# Reading a nanobody interface on an (Fe-S)-binding protein

The target is an (Fe-S)-binding protein from Fastidiosibacteraceae, or possibly one domain of it. The site spans a cysteine-bearing loop, a second loop with both greasy and charged side chains, and nearby strands. The binder is a 116-residue nanobody, numbered sequentially along its chain rather than by an antibody scheme.

Target sequence: MVRIKLNDQIITIDTNKLTILECLEQQGIAANFQCRDGVCGTCRCQLISGEVQYTKEPLAFIKEDEVLICIAKTPL

Starting nanobody: QVQLQESGGGLVQAGGSLRLSCVASGRISSNNQFVWFRQAPGKERKFVAAILDGRTRYAESVKGRFTISRDNAKNTVHLQMNSLKPEDTAVYYCHSVDQDTYGRYWGKGTQVTVSS

Predicted structure:
Amino acid sequence: MVRIKLNDQIITIDTNKLTILECLEQQGIAANFQCRDGVCGTCRCQLISGEVQYTKEPLAFIKEDEVLICIAKTPL
Amino acid sequence: QVQLQESGGGLVQAGGSLRLSCVASGRISSNNQFVWFRQAPGKERKFVAAILDGRTRYAESVKGRFTISRDNAKNTVHLQMNSLKPEDTAVYYCHSVDQDTYGRYWGKGTQVTVSS
């Protein structure tokens, strides 16, 4: 389970094998993205707590307290 | 401030090749990532290829056919497009992201049309 900051709100997420972005989309919650491939950084969010597992190596730079939600999952 | 200008688009027969260029002006560093996107009529904009600090990434639909490269001395990014298909028809946009400031910049696009 992870907590991210999105649209000035803190959201708690357990992805159950989906990416964070896919999980938000299924819930009808708007999020920013362009590439869905971890290359452009548009989907970058602040990671408040928890750990993530990336589905592929990020190409865009991310800081220690950030996450690329288009390629990030909660660990199983 | 960064400004981007694409060129090299045009009409080409299927199986042909085009080389797109994106010339960047303004404050550019090695931490500026460059991304090619494309948008076909009535479709959403889709990722094509990216380059940052010598590392590259390609969309699956273009792997083996397209090559992205950067000439740092000329602040120019190229997209070599080989074995072109009608489904490659789109406006191609150059996009840059400054990885230090997260500043984002878009070009105006260049049309690529691939006829059968």
């Amino acid at each position: 389970m992870v907590r991210i900051k999105l649209n000035d709100q803190i959201i708690t997420i357990d992805t159950n094998k989906l990416t964070i972005l896919e999980c938000l989309e299924q819930q009808g919650i708007a999020a920013n993205f362009q590439c869905r491939d971890g290359v452009c950084g548009t989907c970058r969010c602040q990671l408040i707590s928890g750990e993530v597992q990336y589905t592929k190596e990020p190409l865009a730079f991310i800081k220690e307290d950030e996450v690329l939600i288009c390629i990030a999952k909660t660990p199983l | 401030q960064v400004q981007l200008q694409e060129s090299g688009g045009g009409l080409v027969q299927a199986g042909g090749s085009l080389r797109l260029s994106c010339v960047a002006s303004g404050r550019i560093s090695s931490n500026n990532q460059f991304v090619w996107f494309r948008q076909a009529p009535g479709k959403e904009r889709k990722f094509v290829a990216a380059i940052l600090d010598g590392r590259t990434r390609y969309a699956e639909s273009v792997k083996g056919r397209f090559t992205i490269s950067r000439d740092n001395a000329k602040n120019t990014v190229h997209l070599q497009m080989n074995s072109l298909k009608p489904e490659d028809t789109a406006v191609y946009y150059c996009h840059s992201v400054d990885q230090d400031t997260y500043g984002r910049y878009w070009g105006k696009g260049t049309q690529v049309t691939v006829s059968s």

All structures and outcomes here come from computation, and none from a laboratory measurement. Every edit is to the nanobody, and each mutant is built from and compared with the current lead, the best design so far.

## The CDR2 and CDR3 contacts

What does p.Ala50Ser do in CDR2? Computed binding goes down. Binder Ala50 rests against target Val39, and the mutant cannot be placed reliably on the target. A hydroxyl is probably a poor neighbour for that nonpolar side chain.

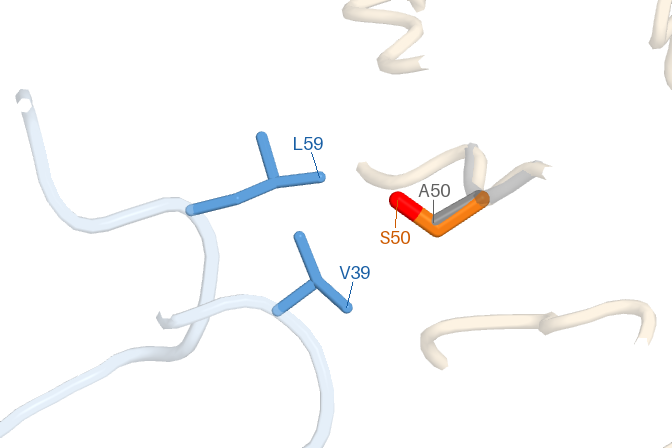
The p.Ala50Ser edit is overlaid on the earlier pose near Val39 and Leu59, with the old side chain gray, the new one orange and target residues blue. These views use one predicted model apiece and draw its polar contacts as dashes; the text follows the consensus of the predictions, so the two can differ.

How does p.Arg57Ile/p.Val97Ala/p.Tyr102Ile fare? It is predicted to bind more weakly, with no dependable pose. In the lead, binder Arg57 forms a salt bridge with target Asp37, hydrogen-bonds to the backbones of target Asp37 and Glu57, and lies against Val39 and Leu59. Binder Tyr102 contacts target Arg44 and hydrogen-bonds to Glu66, while binder Val97 only grazes target Cys40. Isoleucine side chains cannot supply those polar bonds, but no single edit can be blamed.

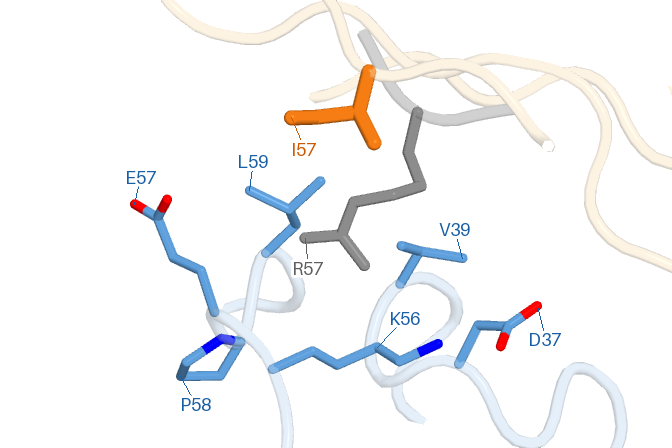
The p.Arg57Ile edit is shown with target Asp37, Val39, Glu57 and Leu59.

What about p.Arg57Gly/p.Gln99Met? The pair is expected to hurt, and its placement is uncertain. Glycine removes the arginine side chain entirely. Methionine replaces the amide of binder Gln99, a residue that lies against target Phe61 and hydrogen-bonds to its backbone. Either loss could matter.

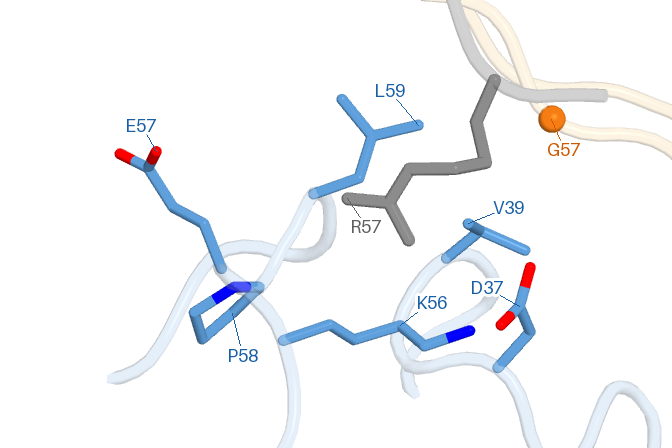
Target Asp37, Val39, Glu57 and Leu59 surround the p.Arg57Gly edit.

Does p.Gly103Ala matter in CDR3? It is predicted to be neutral. Neither glycine nor alanine keeps a steady contact with the target, so the methyl group seems merely tolerated. The edit is not kept.

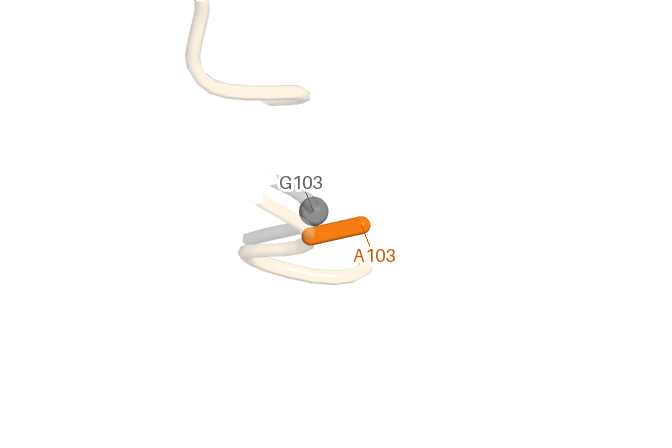
The p.Gly103Ala edit is shown with no target residue near enough to draw.

What follows from p.Leu52Ile? Computed binding stays about level, and the lead is unchanged. Binder Leu52 touches target Leu59 and Phe61, whereas isoleucine only brushes Leu59. Binder Tyr102 picks up contact with Phe61, which may compensate.

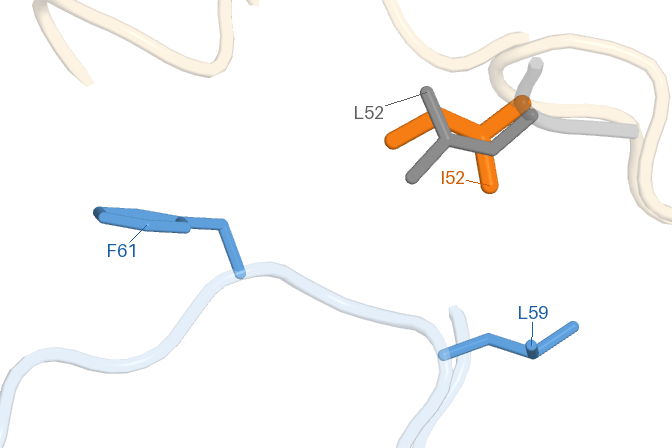
The p.Leu52Ile edit appears beside target Leu59 and Phe61.

How does p.Arg55Thr/p.Gln99Phe/p.Tyr102Trp compare? It is predicted to be deleterious, and no convincing complex emerges. Threonine shortens a CDR2 side chain that rested on target Leu59. The two new rings lack the amide that bonded to target Phe61 and the hydroxyl that suited target Glu66, though their separate effects are unknown.

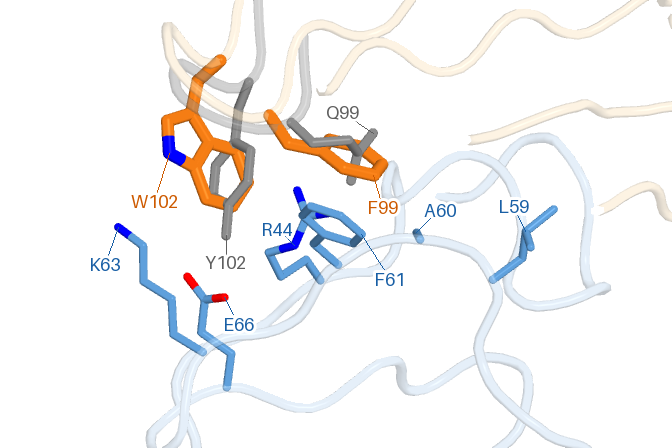
The p.Gln99Phe/p.Tyr102Trp edits are overlaid on the earlier pose near target Arg44, Phe61 and Glu66.

## Position 33 in CDR1

What happens with p.Gln33Asn/p.Arg55His/p.Gln99Phe? Computed binding falls, and the pose is unresolved. Binder Gln33 hydrogen-bonds to the backbone of target Val39, which the shorter asparagine may not reach. The contacts of binder Arg55 with target Leu59 and binder Gln99 with target Phe61 are also at stake, so the cause stays open.

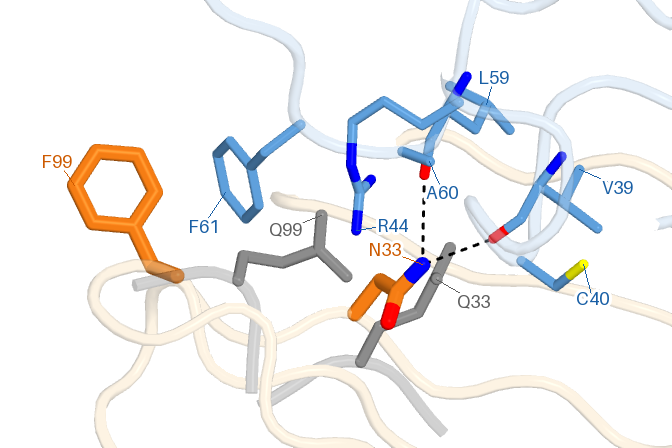
The p.Gln33Asn/p.Gln99Phe edits are drawn with target Val39, Leu59 and Phe61.

What does p.Gln33Ile do? The mutant is predicted to bind much more tightly and becomes the current lead. Isoleucine gives up the hydrogen bond to target Val39 and settles against target Ala60. Binder Val35 now meets Val39, while binder Leu52 loses Phe61. Nonpolar packing on this greasy patch appears to be worth more than the amide's bond.

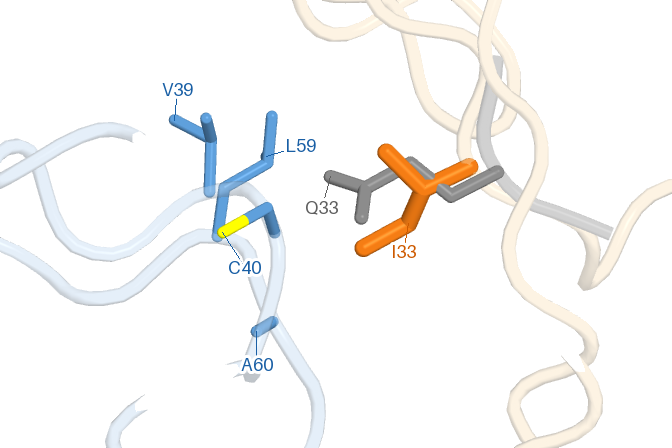
The p.Gln33Ile edit sits among target Val39, Cys40, Leu59 and Ala60.

## Along the second target loop and its neighbours

How does p.Leu52Asn/p.Tyr102Gly turn out? It is expected to hurt. Binder Asn52 still touches target Leu59 and adds a hydrogen bond to its backbone, and binder Arg55 gains one to the backbone of target Pro58. Glycine, however, loses all of the tyrosine's contacts with target Arg44, Lys63 and Glu66. The new bonds apparently do not cover the combined cost of these edits.

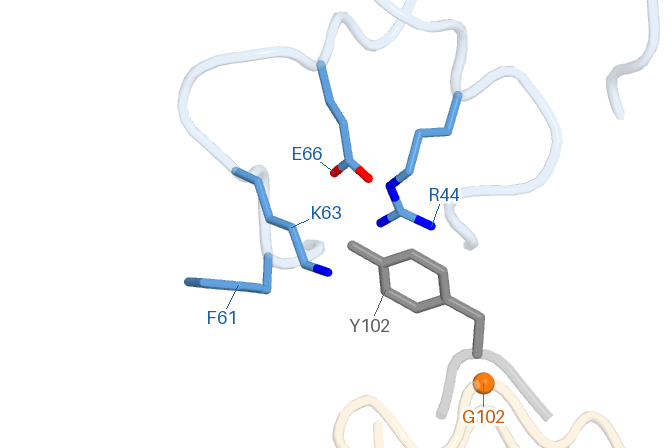
The p.Tyr102Gly edit is shown with target Arg44, Lys63 and Glu66.

What is the effect of p.Arg57Gln? Computed binding drops sharply. Glutamine retains contact with target Val39 and the hydrogen bond to the backbone of target Glu57, but loses both the salt bridge and the backbone bond to target Asp37. This single edit suggests that a long, positively charged side chain is needed to engage Asp37, consistent with the earlier isoleucine and glycine mutants.

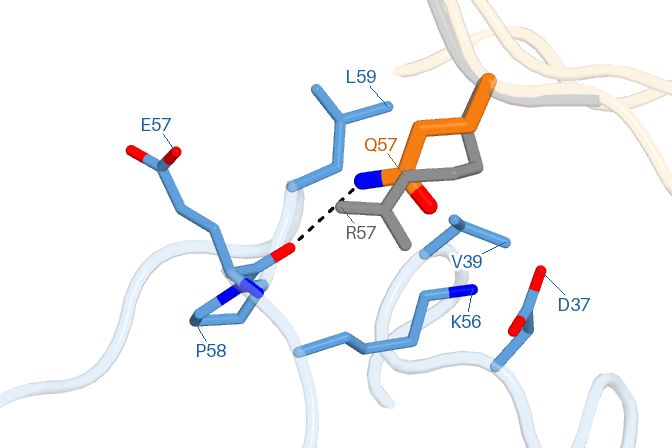
The p.Arg57Gln edit appears with target Asp37, Val39 and Glu57.

Where does p.Arg55Tyr/p.Arg57Ile/p.Tyr102Glu land? It is predicted to bind far more weakly, without a trustworthy pose. It removes two salt bridges, from binder Arg55 to target Glu57 in this lead and from binder Arg57 to target Asp37. It also puts an acid where tyrosine bonded to target Glu66. Losing Arg57 might be enough to explain the result.

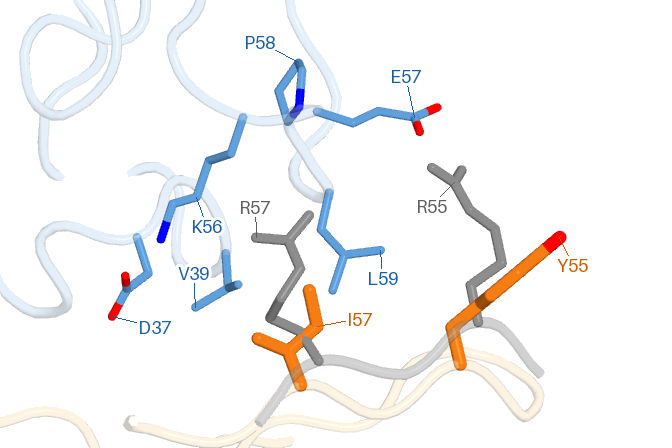
The p.Arg55Tyr/p.Arg57Ile edits are drawn near target Asp37, Glu57 and Leu59.

What about p.Tyr102Leu? Computed binding hardly moves, so tyrosine stays. Leucine only skims target Arg44 and loses Lys63 and Glu66, while binder Asn31 gains contact with target Phe61 and binder Arg57 with target Lys56. The hydrogen bond to Glu66 therefore looks dispensable, at least when other contacts adjust.

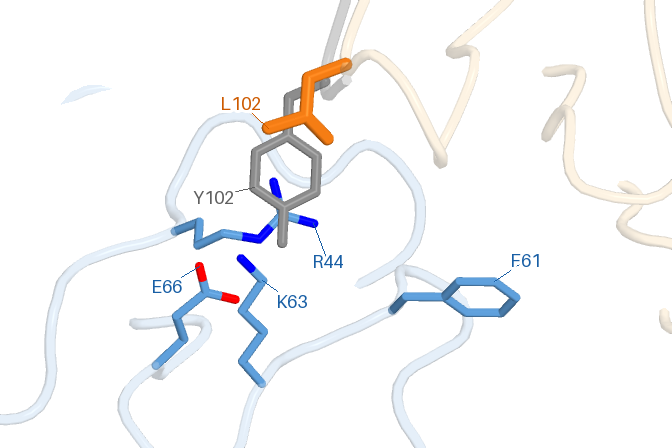
Target Arg44, Phe61, Lys63 and Glu66 flank the p.Tyr102Leu edit.

How does p.Gln99Tyr behave? It is predicted to be deleterious. Tyrosine trades the glutamine's hold on target Phe61 for a hydrogen bond to the backbone of target Val39 and contact with Ala60. Binder Ile33 shifts from Ala60 to Val39, and binder Tyr102 lets go of target Glu66. A slim amide probably fits the Phe61 backbone better, which agrees with the methionine and phenylalanine mutants.

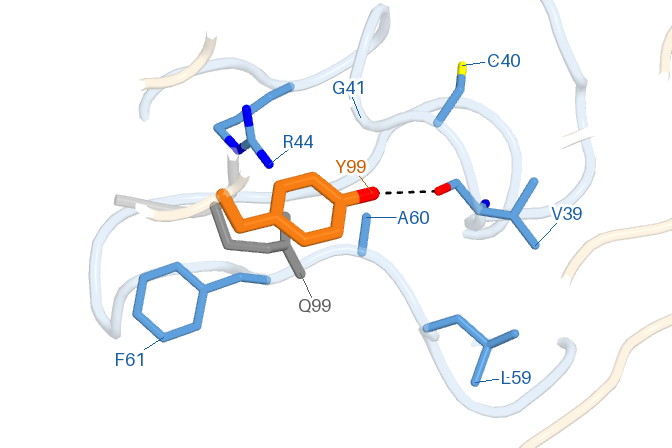
The p.Gln99Tyr edit is shown among target Val39, Ala60 and Phe61.

## Around target Phe61 and Arg44

What comes of p.Asn31Arg/p.Gly103Ala? Computed binding goes up, and both edits enter the current lead. In CDR1, Asn31 had no steady contact, but arginine lies against target Phe61, and its flat, charged tip generally suits aromatic rings. Binder Leu52 regains Phe61, and binder Ile33 moves from target Ala60 to Val39. Binder Ala103 still makes no steady contact and was neutral alone in the starting design, so arginine is the likelier contributor.

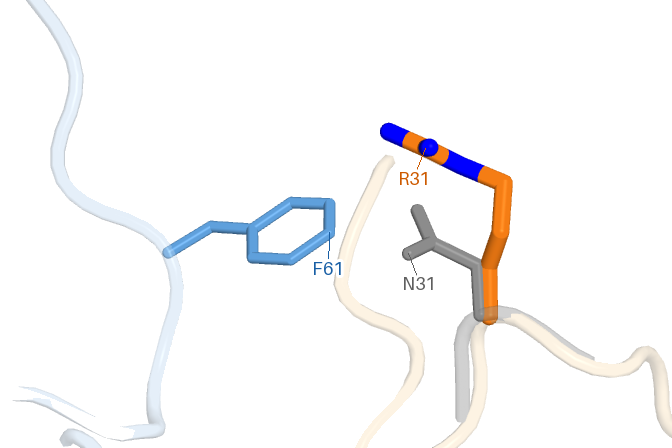
The p.Asn31Arg edit is drawn next to target Phe61.

What does p.Leu52Phe/p.Arg55Trp/p.Arg104Thr do? The trio is expected to help and is carried forward as the current lead. Binder Phe52 contacts target Phe61 but leaves Leu59. Binder Trp55 gives up the salt bridge to target Glu57 and only grazes Leu59. Binder Thr104 loses the arginine's hydrogen bonds to target Cys40 and Thr42, but also removes a positive charge close to target Arg44.

Meanwhile, binder Arg57 gains contact with target Leu59, and binder Gln99 adds a bond to the Leu59 backbone and contact with Ala60. Aromatic packing, reduced repulsion and this reseating are all plausible causes, and no mutant separates them.

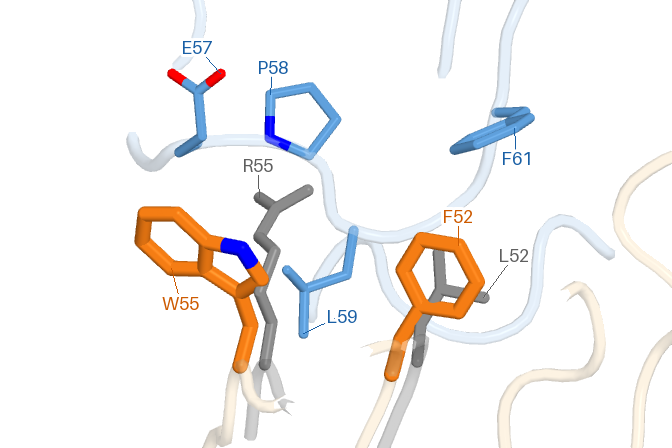
The p.Leu52Phe/p.Arg55Trp edits appear with target Glu57, Leu59 and Phe61.

How does p.Arg31Ala/p.Gln99Glu/p.Tyr102Gln fare? It is predicted to be strongly deleterious, and the complex cannot be modelled with confidence. Alanine removes the long side chain resting on target Phe61. Glutamate, unlike binder Gln99, cannot donate side-chain hydrogen bonds to the target backbone at Leu59 and Phe61. Glutamine replaces the ring against target Arg44. Any of these could contribute.

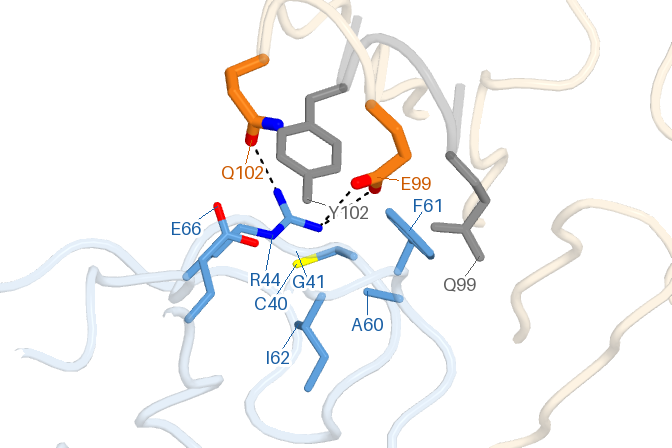
The p.Gln99Glu/p.Tyr102Gln edits are shown with target Arg44, Ala60, Phe61 and Glu66.

## Beside target Val39 and Cys40

What results from p.Ile33Val/p.Ala50Pro? Computed binding falls steeply, leaving no reliable pose. Binder Ile33 and Ala50 both touch target Val39, and Ile33 also reaches Leu59. Valine is one carbon smaller, and proline may distort the strand leading into CDR2, but the two effects cannot be told apart.

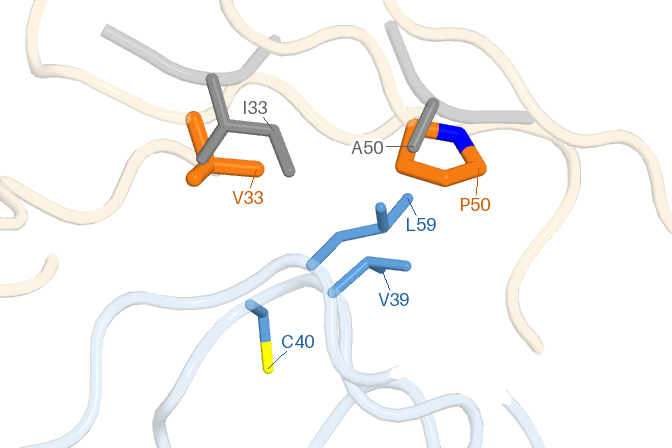
The p.Ile33Val/p.Ala50Pro edits are drawn near target Val39, Cys40 and Leu59.

What happens with p.Ile33Val/p.Phe52Ile/p.His95Tyr? The mutant is predicted to bind much more weakly. Binder Val33 scarcely reaches target Val39 and loses Leu59. Binder Ile52 contacts Leu59 instead of Phe61, and binder Arg31 loses Phe61 too. Binder Tyr95 rests on target Cys40, which histidine only brushed. Thinner coverage of Val39 and Phe61 is a reasonable explanation, though no edit is isolated.

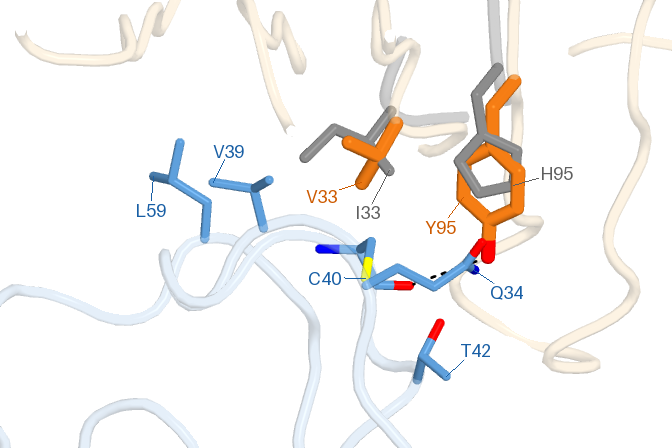
The p.Ile33Val/p.His95Tyr edits appear with target Val39, Cys40 and Leu59.

## The assembled interface

The best design overall carries p.Asn31Arg/p.Gln33Ile/p.Leu52Phe/p.Arg55Trp/p.Gly103Ala/p.Arg104Thr. It is predicted to bind far more tightly than the start, with moderate confidence in the modelled interface.

Its sequence: QVQLQESGGGLVQAGGSLRLSCVASGRISSRNIFVWFRQAPGKERKFVAAIFDGWTRYAESVKGRFTISRDNAKNTVHLQMNSLKPEDTAVYYCHSVDQDTYATYWGKGTQVTVSS

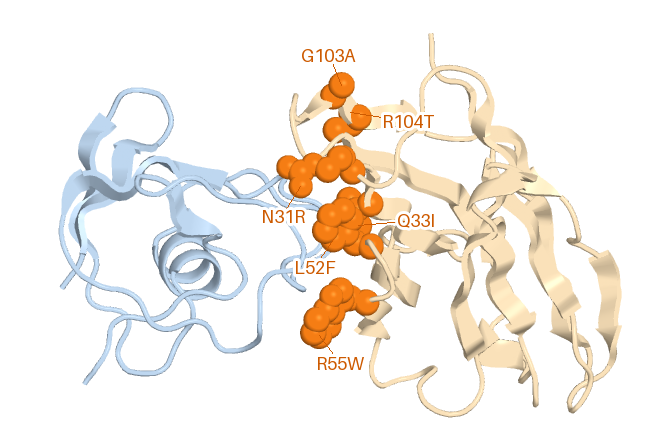
The whole complex shows the target in pale blue, the binder in pale orange and the side chains changed from the start as orange spheres.

The predictions favor nonpolar cover for target Val39 and Leu59, chiefly from isoleucine at binder position 33, with Val35 and a small Ala50 also on Val39. They favor arginine at binder position 57 to pair with target Asp37, and glutamine at 99 to bond to the backbone of target Leu59 and Phe61. Binder Arg31 and Phe52 pack on Phe61, although each arrived with other edits. Binder framework residues Phe37, Arg45, Phe47 and Trp106 meet the target loop around Gln34 and Cys35, but remain untested.

Binder position 102 accepts tyrosine or leucine, 103 accepts glycine or alanine, and the arginines at 55 and 104 appear replaceable. The predictions argue against removing binder Arg57, placing serine at 50 or putting a bulky ring at 99. On evidence from combined edits only, they also discourage shortening Ile33, proline at 50, and acidic side chains at 99 or 102.